# Side-chain replacements in a minibinder against steroid delta-isomerase

The target was a bacterial steroid delta-isomerase.

Target sequence: MIFKNGEGFKPDEIIQNTPQDLAQIQLNAYNAKDIESFLAVYSNDVEVYEFPDKLLYKGIEKMRETYQPFFKSSPELHCKLVNRIVNGNYVIDQELITGNPRKPEINATAMYEVDGGLIKKIWFLKLP

Starting binder sequence: MELSEKEQRILDFLKENFPDDPELLEDAVEIIRDPGYDLLKKVNRITDLDDEIAEDNYEVIFDVLEEEYGEDFFDR

Predicted complex (target, then binder):
């Protein structure tokens, strides 16, 4: 019988989501239009940029304000992951978005910077 | 305080689409007149008042937000 109480709980054994897990969780939430699951992988002070350096907004509350009405009004929204690059704490996703109520098709590239098990920064590039 | 053109367009949309709900309109007016909220926060609070506001194809709301924040505001 293995008894773990004798060794105690070791905080460094807690498994955290990888950077690619975090990117996938928010993508799945985006496609489910699940605002709470979407926000859960972002830090409270998340910074959102248009590449290379145009700050669009900062903070989890501004992110909620952006996505919550958008998800509610976009029942056909779907973001297809076309390619993913993982490099250390960075993830780059090439995306094809359909079902946007304003545009029939959107090509996007998103880069995520992960720190402390949460997405801290995101950059959006537009692809033709 | 006077309402901006964009804020007035939002109220006009609500009056047209929810004519039998005066409490909804009163709540929306209170949100719009709060000087501490920017346009995005006002829209977010208004869409929380009733699920049908966002679900009924928010064309005027999308128009005012894209005019304020850019045509690509809802791209991703």

All structures and binding effects described here were predicted by computer, and none was measured in a laboratory.

1. D51M replaced a binder loop aspartate that only grazed the target's K72. Predicted affinity decreased, and the starting design was kept. The methionine found no lasting contact with the target. Even a loosely placed carboxylate may have offered an attraction to the lysine that a neutral side chain could not.

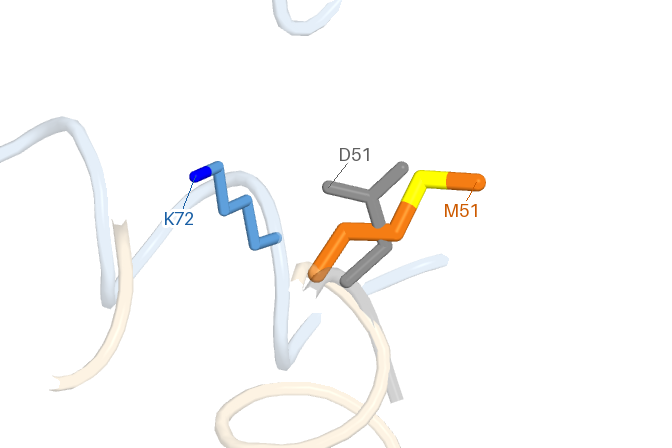
D51M beside target K72, with the old side chain in gray, the new one in orange and the target in blue. In every panel, a dashed line is a polar contact in that particular model; a bond that most other predictions lack is treated as absent in the text.

2. N44H, in the binder's third helix, replaced an asparagine that rested against target E65. The variant was superior by the score, and H44 was carried forward. The histidine lay against target R64, E65, Q68 and P69 and formed a hydrogen bond with Q68, so its broad, polar ring probably covered this helical surface better than the small amide had. Elsewhere, binder E55 met target K72 and binder D72 paired with target K103, while binder K41 lost its salt bridge and D48 its hydrogen bond.

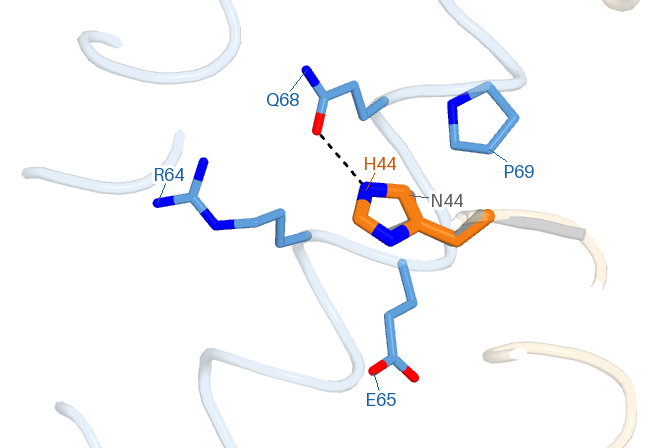
N44H with target R64, E65, Q68 and P69.

3. K41E, A54E and E59T were made together. In the binder, K41 of helix 3 had touched target E65, the loop residue A54 had touched target K72, and E59 of helix 4 had formed a salt bridge with target R102. Predicted affinity decreased sharply relative to the best design so far. E41 put a negative charge beside target E65, neither E54 nor T59 held a contact, and binder H44 lost its hydrogen bond. Charge repulsion and the missing salt bridge were plausible causes, though their shares could not be separated.

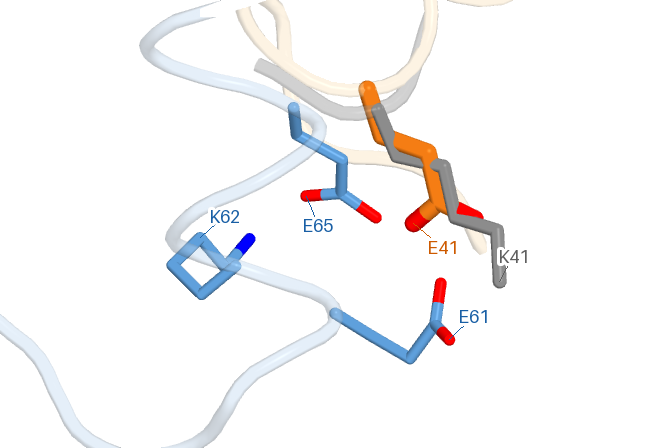
K41E with target E61, K62 and E65.

4. The next variant combined D38W and D75I in binder loops with Y58M in helix 4. D38 had paired with target K62 while lying near E65, and Y58 had leaned on target P101. D75 had touched target K103, I106 and K126, forming a salt bridge with K103. By the score, the combination was far inferior. The binder could not be placed reliably on the target, so there were no new contacts to interpret. Trading two salt-bridging aspartates for hydrophobic residues may have contributed.

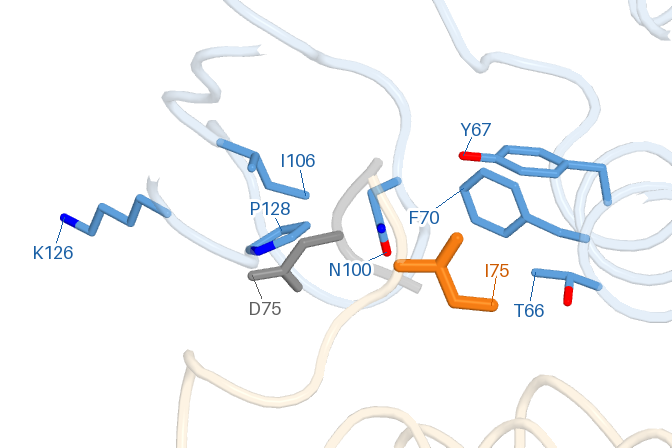
D75I with target residues including F70, N100, I106 and K126.

5. R76L changed the binder's last residue. The arginine had formed hydrogen bonds with target Q26 and Y112, a backbone hydrogen bond with Y67 and a salt bridge with E95, while nestling against Y30, E95, I97 and F124. A large decrease in predicted affinity followed. Leucine touched only target Y67 and F124, and binder H44, F62 and F74 each lost a contact too. This pocket apparently needed both parts of arginine: a long stem for its nonpolar walls and a charged tip for its polar groups.

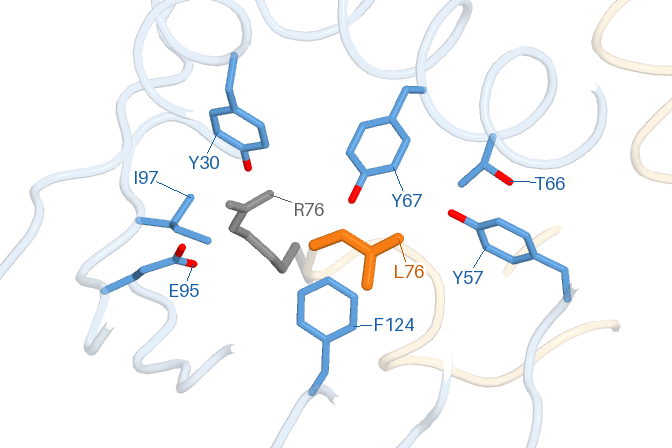
R76L among target Y30, Y67, E95, I97 and F124.

6. H44N restored the original asparagine in helix 3, alongside D63E in helix 4 and D75I in the binder's tail. H44 had covered the target patch around Q68, D63 had paired with target R102, and D75 had engaged target K103, I106 and K126. This variant was far inferior by the score. N44 touched target E65 and P69 and hydrogen-bonded to the E65 backbone, E63 hardly reached target R102, and I75 lay against target E50 and F124. These contacts probably failed to make up for the lost ring and salt bridges, but no single replacement could be blamed.

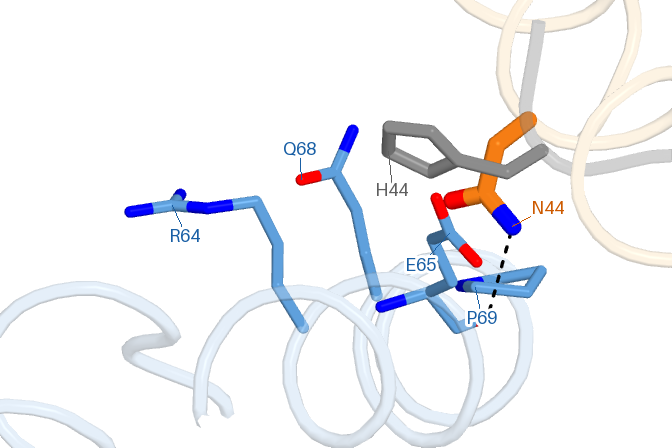
H44N with target R64, E65, Q68 and P69.

7. E59D shortened a helix 4 glutamate that formed a salt bridge with target R102. Predicted affinity increased, and D59 joined H44 in the best design so far. The aspartate kept the same bridge, while binder Y58 left target P101 and binder D72 lost its pairing with target K103. The contacts did not explain the gain, although a shorter side chain may have given up less freedom of movement in holding the arginine.

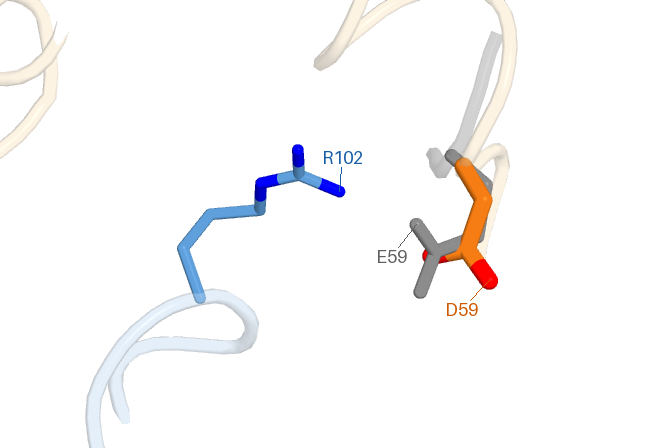
E59D beside target R102.

8. L40I in helix 3 came with two loop replacements, E55R and D72E. Binder L40 had touched target E65, E55 had touched target K72, and D72 had sat near the like charge of target E50. The score placed this variant as far inferior to the best design so far. I40 kept its contact, E72 settled against target K126, and R55 only brushed target K72, S73 and P75. A positive arginine near target K72 may have been unfavorable, as may a beta-branched isoleucine within a helix, but neither was tested alone.

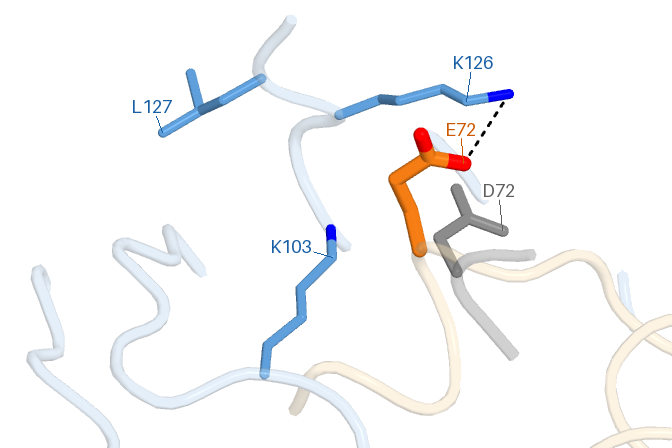
D72E with target K103, K126 and L127.

9. K41H replaced the helix 3 lysine that lay against target E65. Predicted affinity decreased greatly. The histidine kept that contact and even added a hydrogen bond to E65, while binder E55 lost touch with target K72. Those changes hardly accounted for so large an effect. Since histidine is mostly neutral, one inference was that a positive charge helped here even without a direct salt bridge, which would also fit the variant containing K41E.

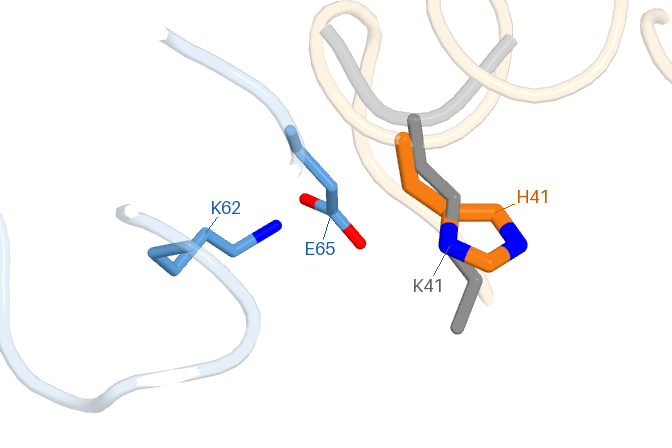
K41H with target K62 and E65.

10. D59K reversed the charge of a helix 4 aspartate paired with target R102. The result was inferior by the score, so D59 stayed. The lysine made only glancing contact with R102, and binder F62 slipped off target P101. Losing the salt bridge and bringing two positive groups together was the likely reason, consistent with both aspartate and glutamate having bridged from this position.

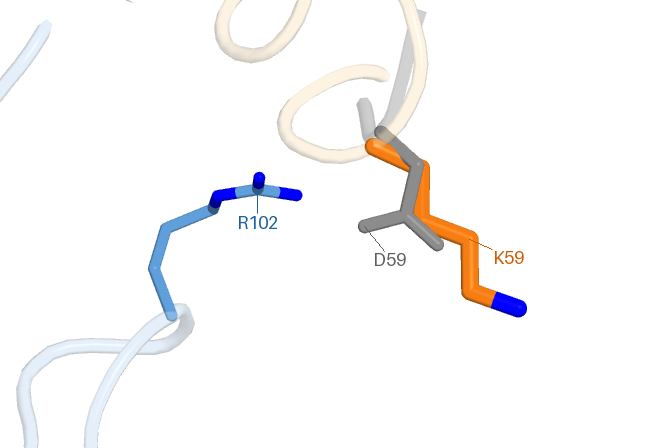
D59K beside target R102.

11. L40F and H44N in helix 3 were combined with E71A in the binder's tail. L40 had rested on target E65, H44 had spanned target R64, E65, Q68 and P69, and E71 had only skimmed target K103. There was a steep decrease in predicted affinity. No dependable bound arrangement emerged, leaving the cause uncertain. Removing the histidine undid an earlier gain, and the bulkier phenylalanine may have fitted poorly on the same helix face.

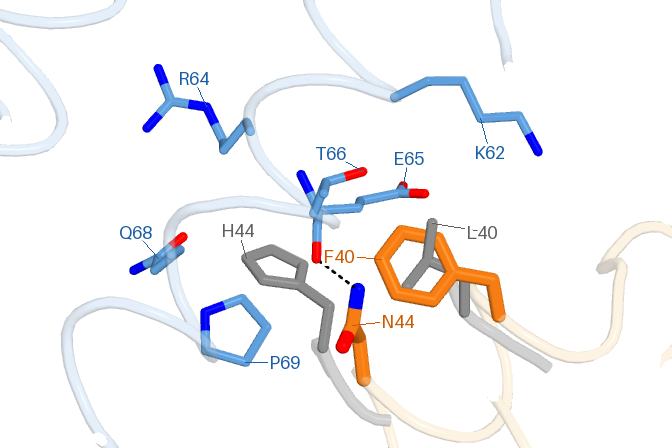
H44N and L40F with target K62, R64, E65, T66, Q68 and P69.

12. F62E put an acid in place of a helix 4 phenylalanine that sat among target F70, S73, P101 and R102. By the score it was inferior. The glutamate gained a salt bridge with R102 but touched none of the other three. With binder D59, D63 and E66 already around that arginine, another acid was probably worth less than an aromatic ring covering the neighboring nonpolar surface.

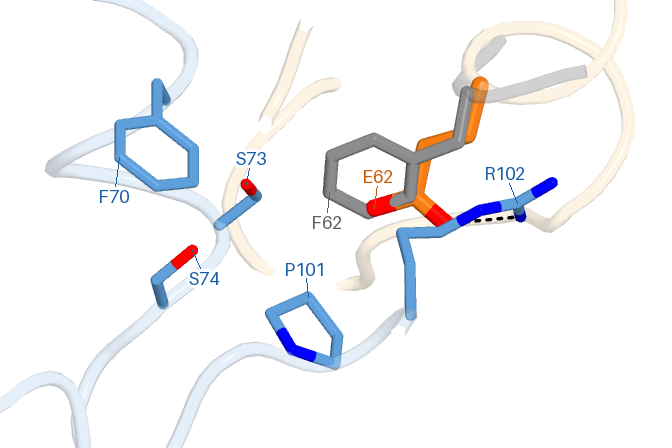
F62E with target F70, S73, S74, P101 and R102.

13. E7D, D48E and E55L were introduced together. Binder E7 in helix 1 had no lasting target contact, D48 in helix 3 formed a salt bridge with target K72, and the loop residue E55 lay against the same lysine. Predicted affinity increased, and all three replacements were carried forward. D7 still made no contact, E48 only grazed target Q68 and K72, and L55 scarcely met K72. Binder V43, A54 and F73 gained contacts with target P69, S73 and Y57, respectively, while binder L40 and T47 each lost one. A small shift in how the binder sat may have helped, but the replaced residues' own contacts did not explain the gain.

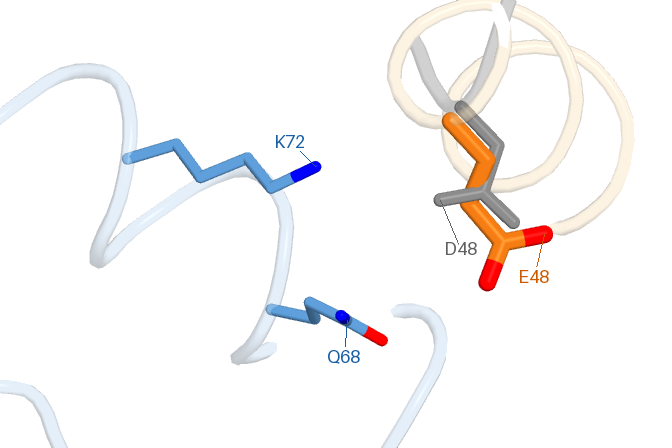
D48E with target Q68 and K72.

14. R76M replaced the binder's terminal arginine, which was bonded to target Q26, E95 and Y112 and flanked by Y30, I97 and F124. This variant proved inferior by the score. Methionine kept a backbone hydrogen bond with target Y30 and lay against T66, Y67, F70 and F124. Like leucine, it offered nonpolar contact but could not reproduce the salt bridge and hydrogen bonds of the arginine's tip, which was the probable cost.

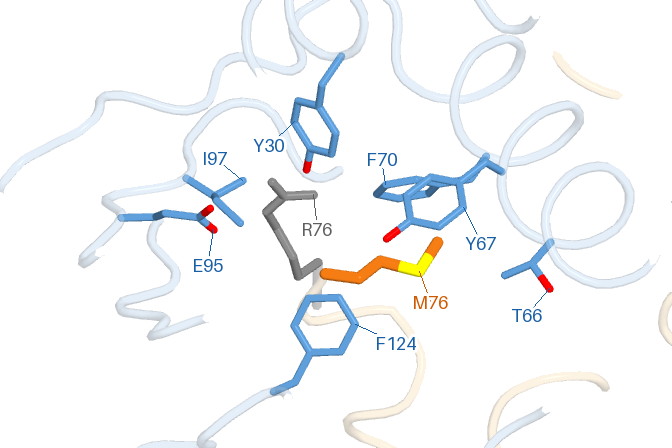
R76M among target Y30, T66, Y67, F70, E95, I97 and F124.

15. D63S changed another helix 4 aspartate that formed a salt bridge with target R102. Predicted affinity decreased by a wide margin. Serine made only faint contact with the arginine. Binder F62 and V43 lost their contacts with target P101 and P69, respectively, although binder L40 gained target E65 and T66. The D63 bridge may therefore have helped to position the binder as well as attracting R102.

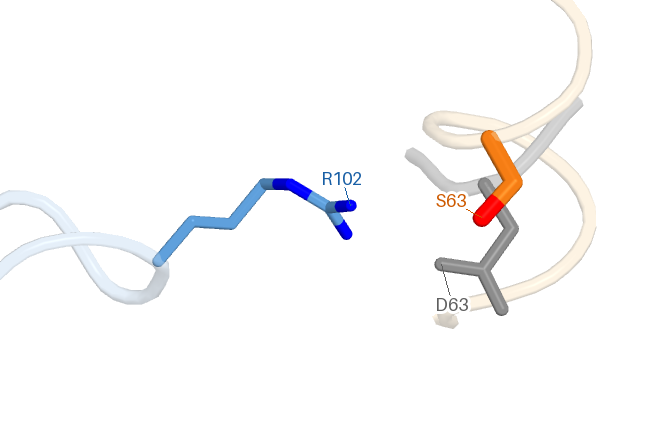
D63S beside target R102.

16. Y58I replaced a helix 4 tyrosine that by then rested on target S73. Against the best design so far, it was far inferior by the score. Isoleucine still touched S73, while binder F74 gained target T66 and binder D72 came away from target K126. The contacts left the size of the loss unexplained. Possibly the beta-branched side chain suited the helix less well, or the tyrosine ring had supported the binder's own fold.

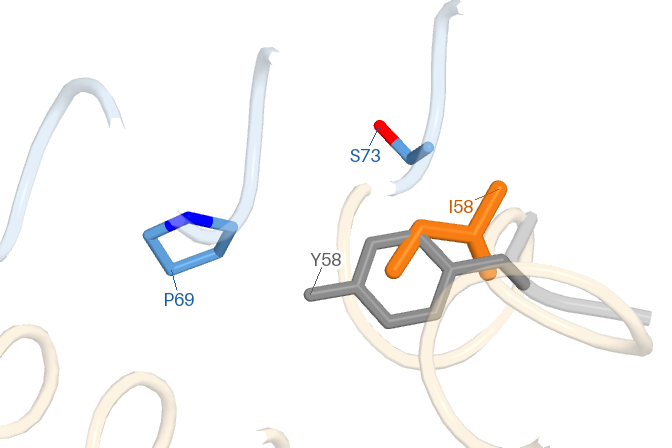
Y58I with target P69 and S73.

The best design overall was variant 13, which carried E7D, N44H, D48E, E55L and E59D. It was far superior to the starting design by the score, and its interface was predicted with confidence.

Final binder sequence: MELSEKDQRILDFLKENFPDDPELLEDAVEIIRDPGYDLLKKVHRITELDDEIALDNYDVIFDVLEEEYGEDFFDR

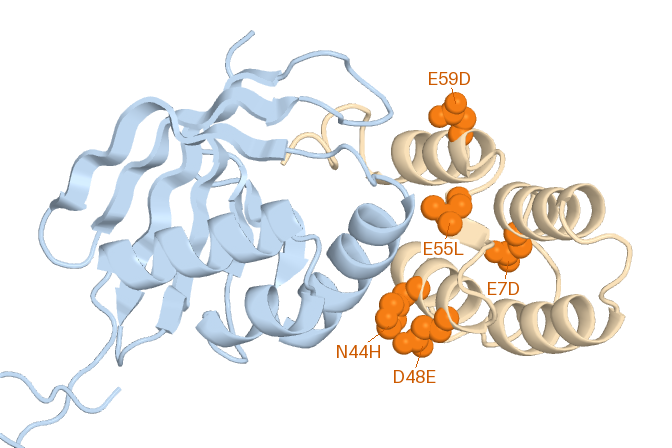
The whole final complex, with the target in pale blue, the binder in pale orange and the side chains that differ from the start as orange spheres.

The predictions favored a binder that held three parts of this target. In the pocket lined by target Q26, Y30, E95, I97, Y112 and F124, they favored arginine at binder position 76, supplying length, positive charge and hydrogen bonds together. Next to it, binder F73 and F74 added aromatic contacts and D75 paired with target K103, though none of these was tested alone.

Around target R102, they favored acids on helix 4, with aspartate at 59 and 63, accompanied by the untested E66. Aromatic residues were preferred beside them: phenylalanine at 62 against target F70 and P101, and tyrosine at 58 against target S73. Along the target helix bearing E65, Q68 and P69, they favored histidine at binder position 44 and lysine at 41, with aspartate at 51 near target K72.

The replacements to avoid, by these predictions, were a purely hydrophobic residue at binder position 76, loss of the acid at 51, 59 or 63, loss of the positive charge at 41, and removal of the ring at 44, 58 or 62. A new hydrogen bond or salt bridge did not raise predicted affinity at 41 or 62, where the original side chain apparently offered more.